The target is the zinc-dependent sulfurtransferase SufU.

Target sequence: MDDLYRELILDHYQHPHHHGEIPEADITYEDSNPLCGDKIRFDIKVKNGIVEDVRFNGKGCAISQASASMLSDELVGKSLDEIKKLDKQFILDMLGIPLGPTRIKCALLPLKVVKAGAYGITTWPDEEDED

Starting nanobody, numbered sequentially along the chain: QVQLQESGGGLVQPGGSLRLSCAASGSDFIFNFMGWYRQDPGKGRELVALINKVGIAFYAGSVKGRFTISRDNAKNTVYLEMSSLKPEDTAVYYCNAVRYSSEDEPDDFWGQGTQVTVSS

Backbone model:
Amino acid sequence: MDDLYRELILDHYQHPHHHGEIPEADITYEDSNPLCGDKIRFDIKVKNGIVEDVRFNGKGCAISQASASMLSDELVGKSLDEIKKLDKQFILDMLGIPLGPTRIKCALLPLKVVKAGAYGITTWPDEEDED
Amino acid sequence: QVQLQESGGGLVQPGGSLRLSCAASGSDFIFNFMGWYRQDPGKGRELVALINKVGIAFYAGSVKGRFTISRDNAKNTVYLEMSSLKPEDTAVYYCNAVRYSSEDEPDDFWGQGTQVTVSS
Repeated sequence: MDDLYRELILDHYQHPHHHGEIPEADITYEDSNPLCGDKIRFDIKVKNGIVEDVRFNGKGCAISQASASMLSDELVGKSLDEIKKLDKQFILDMLGIPLGPTRIKCALLPLKVVKAGAYGITTWPDEEDED
Repeated sequence: QVQLQESGGGLVQPGGSLRLSCAASGSDFIFNFMGWYRQDPGKGRELVALINKVGIAFYAGSVKGRFTISRDNAKNTVYLEMSSLKPEDTAVYYCNAVRYSSEDEPDDFWGQGTQVTVSS
């Protein structure tokens, strides 16, 4: 089963980037995926409209944790406007492997948390695709 | 048909630097992953670095901090910037590109390789 293309995901799961907390962060938000019990919190520090630092923590499957870790790398240096434009396809491209229906919410939870914290957008990023 | 062409290999002194490039032709899509592998004679290929569509990279422990992978999706090209080169980095370096489809096994594509030799 050892697919070398999953090594990126496993590395981020086992050695997460930006794991932790930011005391007095500008944006703090936490949410969960009720289907699997994954829980993700993001703390974001913003300076002059640009993300200066990001930390995440929580509990969940390898996909949700790796997604949060990879997303954290992508957030640093972006403006809040750029973050608003991130979508489901960005997350899928970021992970790079096919995901079945049961895993897609795991992948999207970190983005949902970030957008809710930054903009109050509490819908899942794939809600239009679930009609 | 997809073709991958590496360039930039050669002979360099220890401590030196090289930049490898690999351009893909014959595809109208962006690969899910691009990467670099290397191979010593008589051994299997080992992963050096891997990069996804959005630019997130993975590095083998032996090259972390010395090598940098990047890609230009508009040019369908992947790069490997190698610095602080050591004799143990001597190998044939192969470009790799991977495309996933929703229902099929991934399509793997390989270049023909470029020699990197680190020697005084």

All structures and binding effects here are model predictions, and experiments might show something different.

## Trial 1: Position 56

The binder is modified through Ile56Phe, and its predicted affinity for SufU rises. In CDR2, isoleucine lies against the target's Leu8, Met70, Glu74 and Met94. Phenylalanine keeps the three hydrophobic partners and trades Glu74 for Asp73. The larger ring may cover this patch better, outweighing losses elsewhere that include the hydrogen bond from binder Asn32 to target Gly96. This variant becomes the template, the best design so far and the base for further edits.

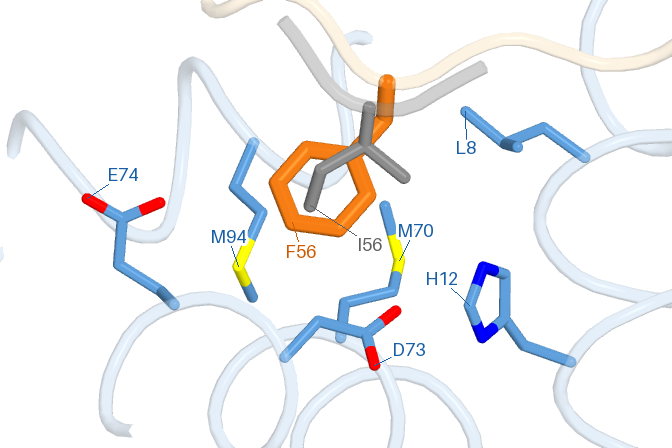
Ile56Phe, with the old side chain gray, the new one orange and target residues blue, including Leu8, Met70 and Met94. In every panel, a dashed line is a polar contact in that particular model; the text goes by what most predictions agree on, which may be fewer bonds.

## Trial 2: Position 52

Of the template and the Asn52Thr variant, the better predicted binder is the variant. The CDR2 asparagine hydrogen-bonds to the backbone of target Met94, whereas threonine rests against that residue. A compact side chain with a methyl group may suit these nonpolar surroundings better than an amide. The edit is kept.

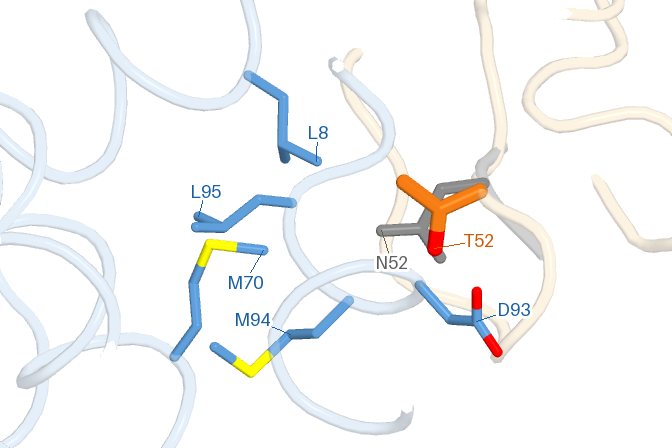
Asn52Thr beside target Leu8, Met70, Asp93, Met94 and Leu95.

## Trial 3: Position 106

Note: Pro106Lys is expected to strengthen the complex. Proline in CDR3 has no lasting target contact, while lysine reaches target Asp2, and binder Glu103 gains contact with target Leu99. A positive charge plausibly suits the acidic start of the target chain, though removing proline may also let the loop settle differently. The edit is kept.

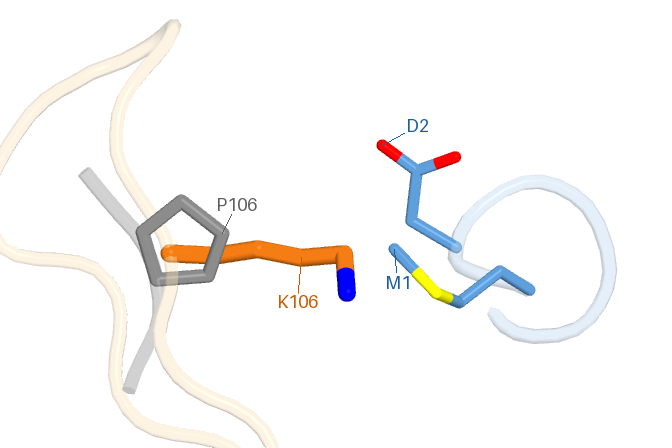
Pro106Lys beside target Met1 and Asp2.

## Trial 4: Position 57

Ala57Thr is evaluated, and the variant is predicted to bind about as tightly as the template. Either CDR2 side chain only grazes target Leu8. Contacts gained elsewhere, including binder Phe33 with target Leu4, bring no clear benefit. The template keeps alanine.

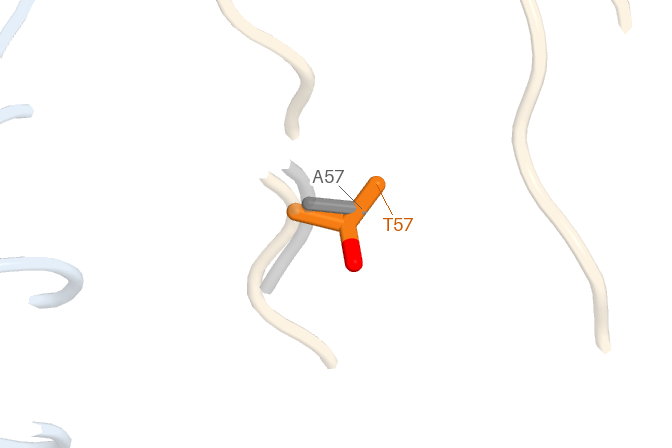
Ala57Thr, with no target residue close enough to be drawn.

## Trial 5: Positions 33 and 103

The binder is modified through Phe33Ser + Glu103Trp, and its computed affinity falls. In CDR1, Phe33 covers target Tyr5, Gly96 and Ile97, while serine merely brushes Leu4. In CDR3, Glu103 touches target Pro98 and Leu99, hydrogen-bonds to the Gly100 backbone and forms a salt bridge with target Arg103. Tryptophan only leans on Gly100. Losing either the ring or the charge pair could explain the decline, and neither edit is kept.

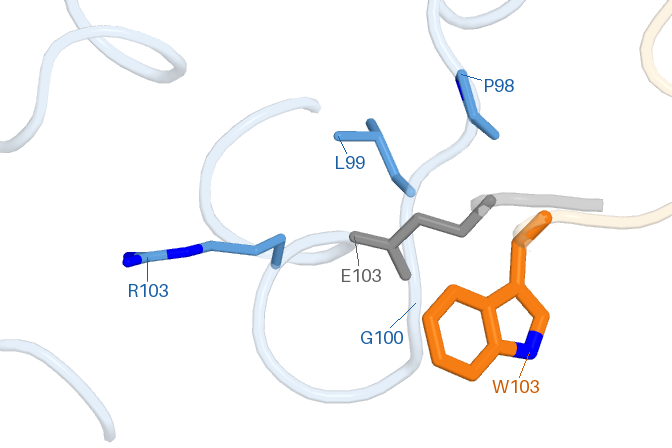
Glu103Trp beside target Pro98, Leu99, Gly100 and Arg103.

## Trial 6: Position 104

Of the template and the Asp104Asn variant, neither is clearly the better predicted binder. This CDR3 position makes no persistent target contact as an acid or an amide, which suggests that its charge matters little. Aspartate stays.

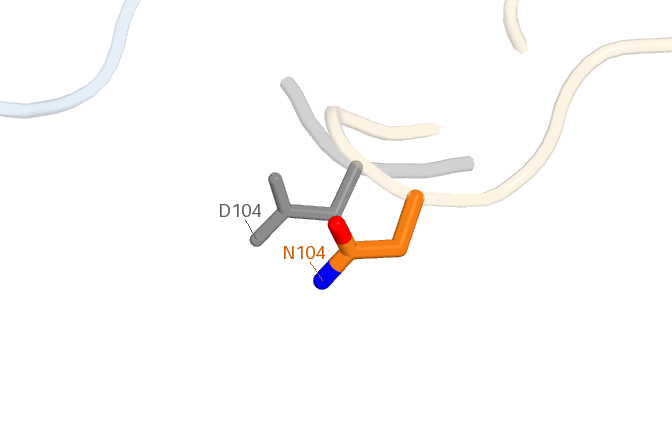
Asp104Asn, with no target residue near enough to show.

## Trial 7: Position 52

Note: Thr52Phe is expected to weaken the complex greatly. Threonine touches only target Met94, while phenylalanine also reaches Leu8, Met70 and Leu95. However, binder Lys53 loses its contact and salt bridge with target Asp93, and binder Val54 loses target Phe90. The ring appears to make room for itself by displacing its CDR2 neighbours. The template keeps threonine.

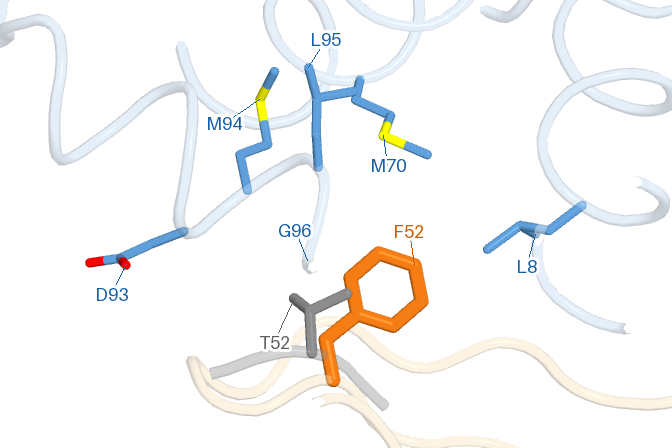
Thr52Phe among target Leu8, Met70, Asp93, Met94 and Leu95.

## Trial 8: Position 106

Lys106Ile is evaluated, and the variant is modelled as a looser binder than the template. Lysine lies against target Asp2, which isoleucine hardly reaches. Binder Asn32 also loses its hydrogen bond to target Gly96, and binder Glu103 its contact with target Leu99. Since both proline and isoleucine trail lysine, its charge or reach probably matters. Lysine stays.

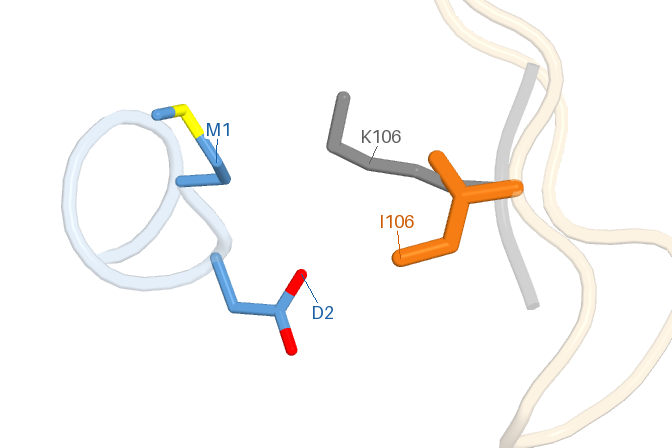
Lys106Ile beside target Met1 and Asp2.

## Trial 9: Positions 99 and 108

The binder is modified through Arg99Phe + Asp108Glu, and its predicted affinity rises. Both sites are in CDR3. Position 99 has no stable target contact before or after, and Glu108 gives up aspartate's faint contacts with target Met1 and Tyr5, so direct contacts do not explain the gain.

Elsewhere, binder Phe33 gains target Leu4, and binder Glu103 forms a backbone-to-backbone hydrogen bond with target Pro98. The loop may be better seated, but the same contacts appear without benefit in trial 4. Both edits enter the template, and neither can be credited alone.

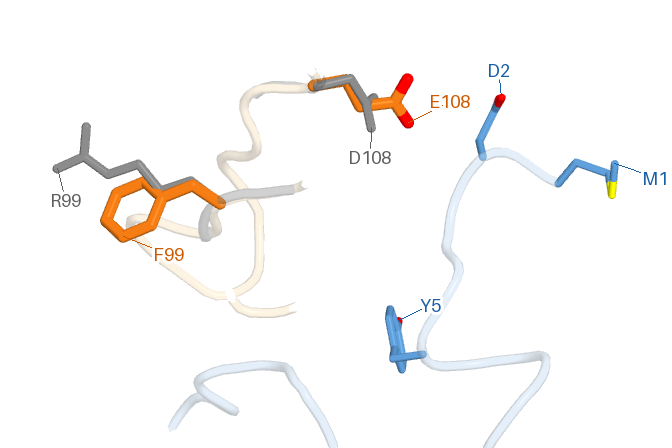
Arg99Phe + Asp108Glu, with target Met1, Asp2 and Tyr5.

## Trial 10: Positions 50 and 58

Of the template and the Leu50Asn + Phe58Glu variant, the better predicted binder is the template, by far. In CDR2, Leu50 touches target Leu4, a contact asparagine loses. Phe58 lies along target Glu7, Leu8 and Asp11. Glutamate still meets the first two but puts a negative charge close to Glu7. Lost hydrophobic contact and repulsion from this acidic helix may both contribute. Both edits are dropped.

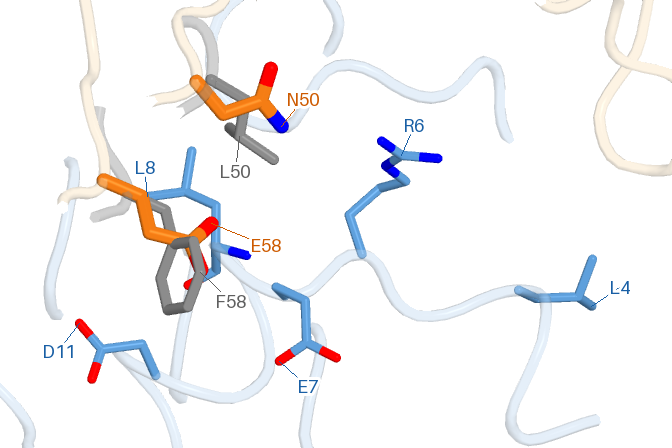
Leu50Asn + Phe58Glu beside target Leu4, Glu7, Leu8 and Asp11.

## Trial 11: Positions 100 and 101

Note: Tyr100Trp + Ser101Asp is expected to leave the strength of the complex about unchanged. In CDR3, tryptophan meets target Tyr5, Ile97 and Pro98 just as tyrosine does, and position 101 has no regular partner in either form. Other contacts are exchanged, with binder Phe33 gaining target Ile97 and losing Leu4. Neither edit is carried forward.

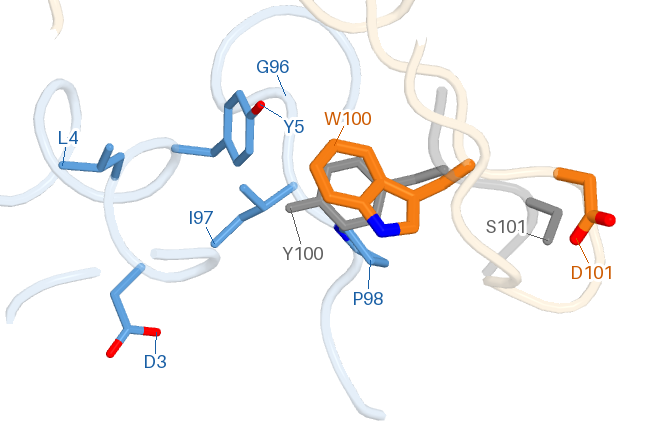
Tyr100Trp + Ser101Asp, with target Asp3, Tyr5, Ile97 and Pro98.

## Trial 12: Positions 56 and 100

Phe56Ile + Tyr100Arg is evaluated, and the variant is predicted to bind far more loosely than the template. Ile56 keeps the ring's partners, target Met70 and Met94, and adds Leu8 and Glu74. Arg100 keeps target Tyr5, Ile97 and Pro98 and adds a salt bridge to Asp3. These contacts do not explain the drop. Undoing trial 1 probably contributes, while the share due to arginine is unknown. Both aromatic residues stay.

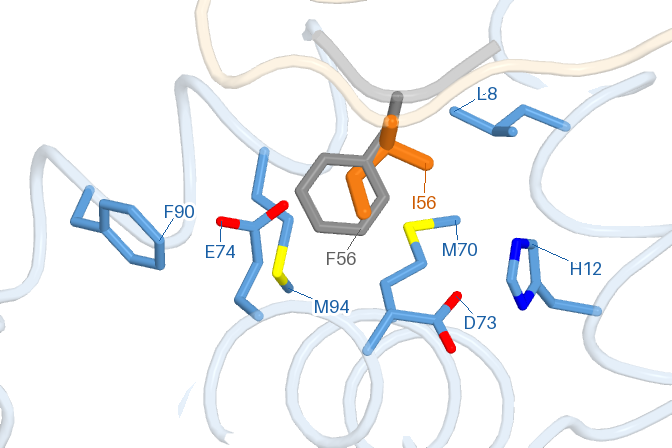
Phe56Ile among target Leu8, Met70, Glu74 and Met94.

## Trial 13: Position 100

The binder is modified through Tyr100Phe, and its computed affinity holds about steady. The ring still rests on target Tyr5 and Pro98, and binder Phe33 picks up the contact it loses with target Ile97. The hydroxyl therefore seems dispensable, though the template retains tyrosine.

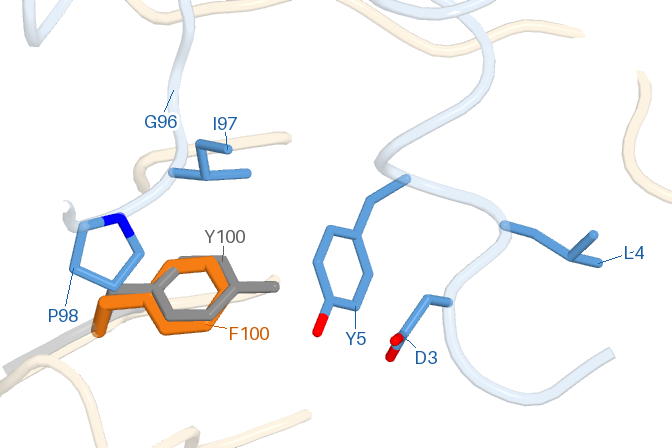
Tyr100Phe beside target Tyr5, Ile97 and Pro98.

## Trial 14: Position 102

Of the template and the Ser102Thr variant, neither is predicted to bind appreciably better. Both CDR3 residues only skim target Pro98, so the added methyl group apparently finds nothing useful to cover. Serine stays.

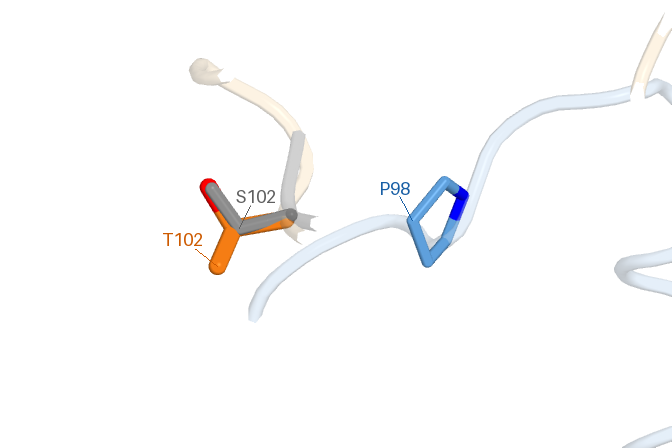
Ser102Thr beside target Pro98.

## Trial 15: Position 56

Note: Phe56Ser is expected to weaken the complex. The ring sits against target Met70 and Met94, whereas serine makes only glancing contact with them and with Leu8 and Glu74. A small polar side chain probably leaves this hydrophobic patch poorly covered. Phenylalanine stays.

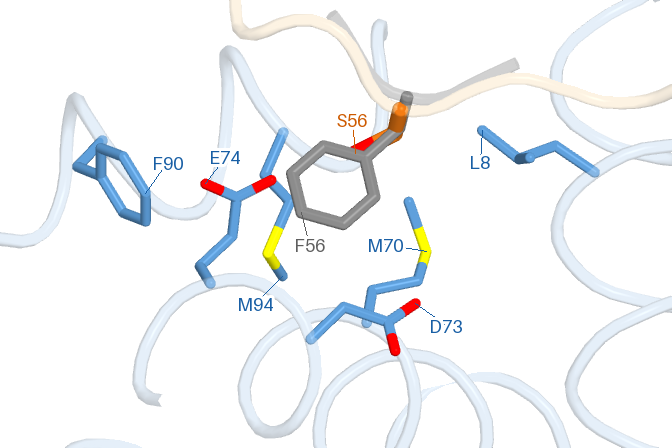
Phe56Ser facing target Leu8, Met70, Glu74 and Met94.

## Trial 16: Positions 56 and 101

Phe56Ser + Ser101Arg is evaluated, and the variant is modelled as a looser binder than the template. Ser56 again scarcely reaches target Met70 and Met94, and Arg101 in CDR3, like the serine it replaces, finds no lasting partner. The result resembles Phe56Ser alone, suggesting that arginine does little. Neither edit is kept.

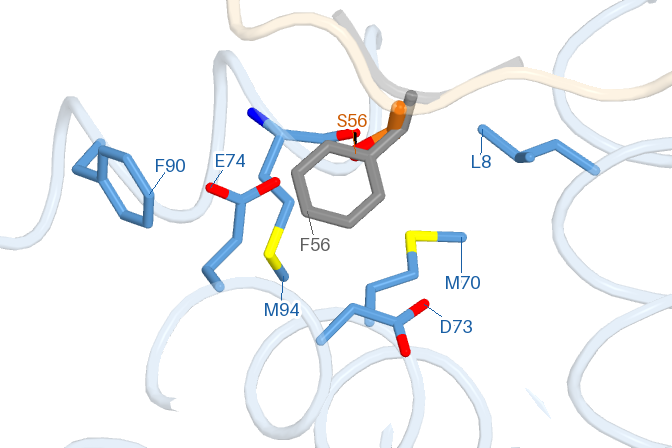
Phe56Ser with target Leu8, Met70, Phe90 and Met94.

## Trial 17: Positions 31 and 56

The binder is modified through Phe31Pro + Phe56Ser, and its predicted affinity falls sharply. Ser56 now touches target Leu8 and hydrogen-bonds to the Met94 backbone, but the ring's packing against the methionines is gone. Position 31 in CDR1 has no consistent target contact either way. The drop exceeds that for Phe56Ser alone, so proline may add an indirect cost, perhaps through loop shape. Both edits are dropped.

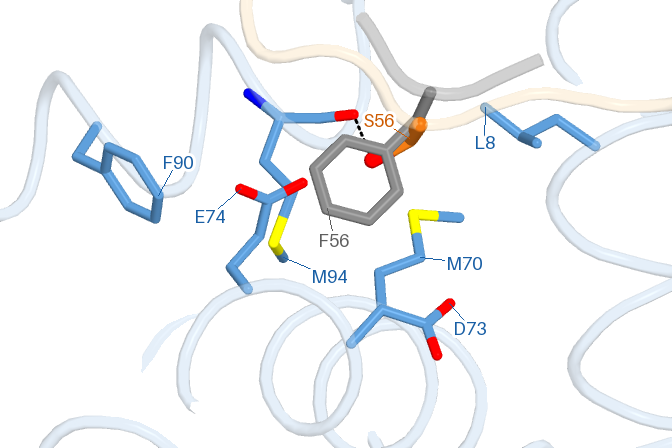
Phe56Ser near target Leu8, Met70 and Met94.

## Trial 18: Position 98

Of the template and the Val98Ile variant, neither is clearly the better predicted binder. The longer CDR3 side chain turns a marginal contact with target Leu4 into a firmer one. It may add little because other binder residues already surround that leucine. Valine stays.

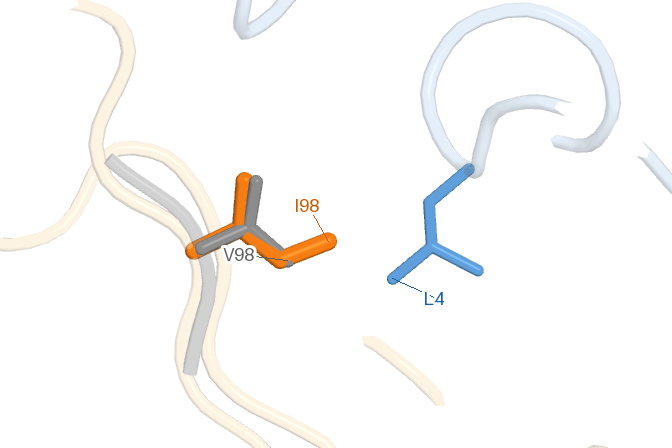
Val98Ile beside target Leu4.

## The final design

The best design is the template from trial 9, carrying Asn52Thr + Ile56Phe + Arg99Phe + Pro106Lys + Asp108Glu. It is predicted to bind far better than the starting nanobody, and its interface is modelled with confidence.

Final sequence: QVQLQESGGGLVQPGGSLRLSCAASGSDFIFNFMGWYRQDPGKGRELVALITKVGFAFYAGSVKGRFTISRDNAKNTVYLEMSSLKPEDTAVYYCNAVFYSSEDEKDEFWGQGTQVTVSS

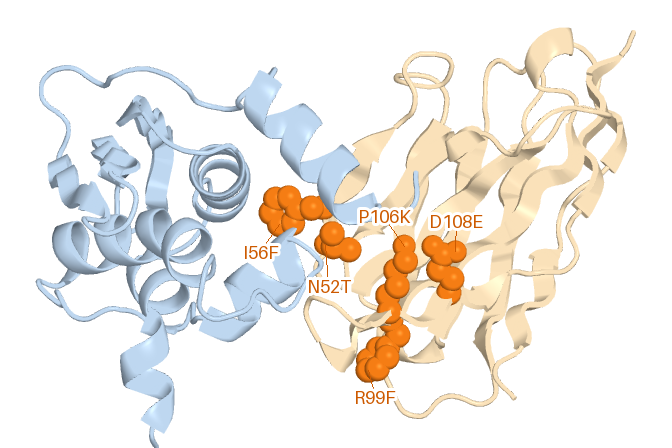
The final complex, with the target pale blue, the binder pale orange and side chains that differ from the start as orange spheres.

## What SufU wants from a binder

The predictions favor a hydrophobic centre with well-matched side chain sizes. In CDR2, that means an aromatic Phe56 over target Met70 and Met94, and a compact Thr52 that leaves Lys53 paired with target Asp93 and Val54 against target Phe90. Binder Phe33, Leu50 and Phe58 cover the target helix from Leu4 to Asp11, joined by framework Tyr37 and Leu47. Evidence for those first three comes only from paired edits, and the framework residues are untested.

In CDR3, the predictions accept tyrosine, phenylalanine or tryptophan at position 100, against target Tyr5 and Pro98. They also appear to favor complementary charges, with binder Glu103 at target Arg103 and binder Lys106 forming a salt bridge to target Asp3 in the final model. Phe99 and Glu108 help as a pair, without lasting target contact, while the edits tried at 57, 98, 101, 102 and 104 change little.

The predictions disfavor a bulky ring at binder position 52, serine at 56, and proline or isoleucine at 106. Less certainly, they argue against polar replacements at 33 and 50, an acid at 58, arginine at 100, tryptophan at 103 and proline at 31.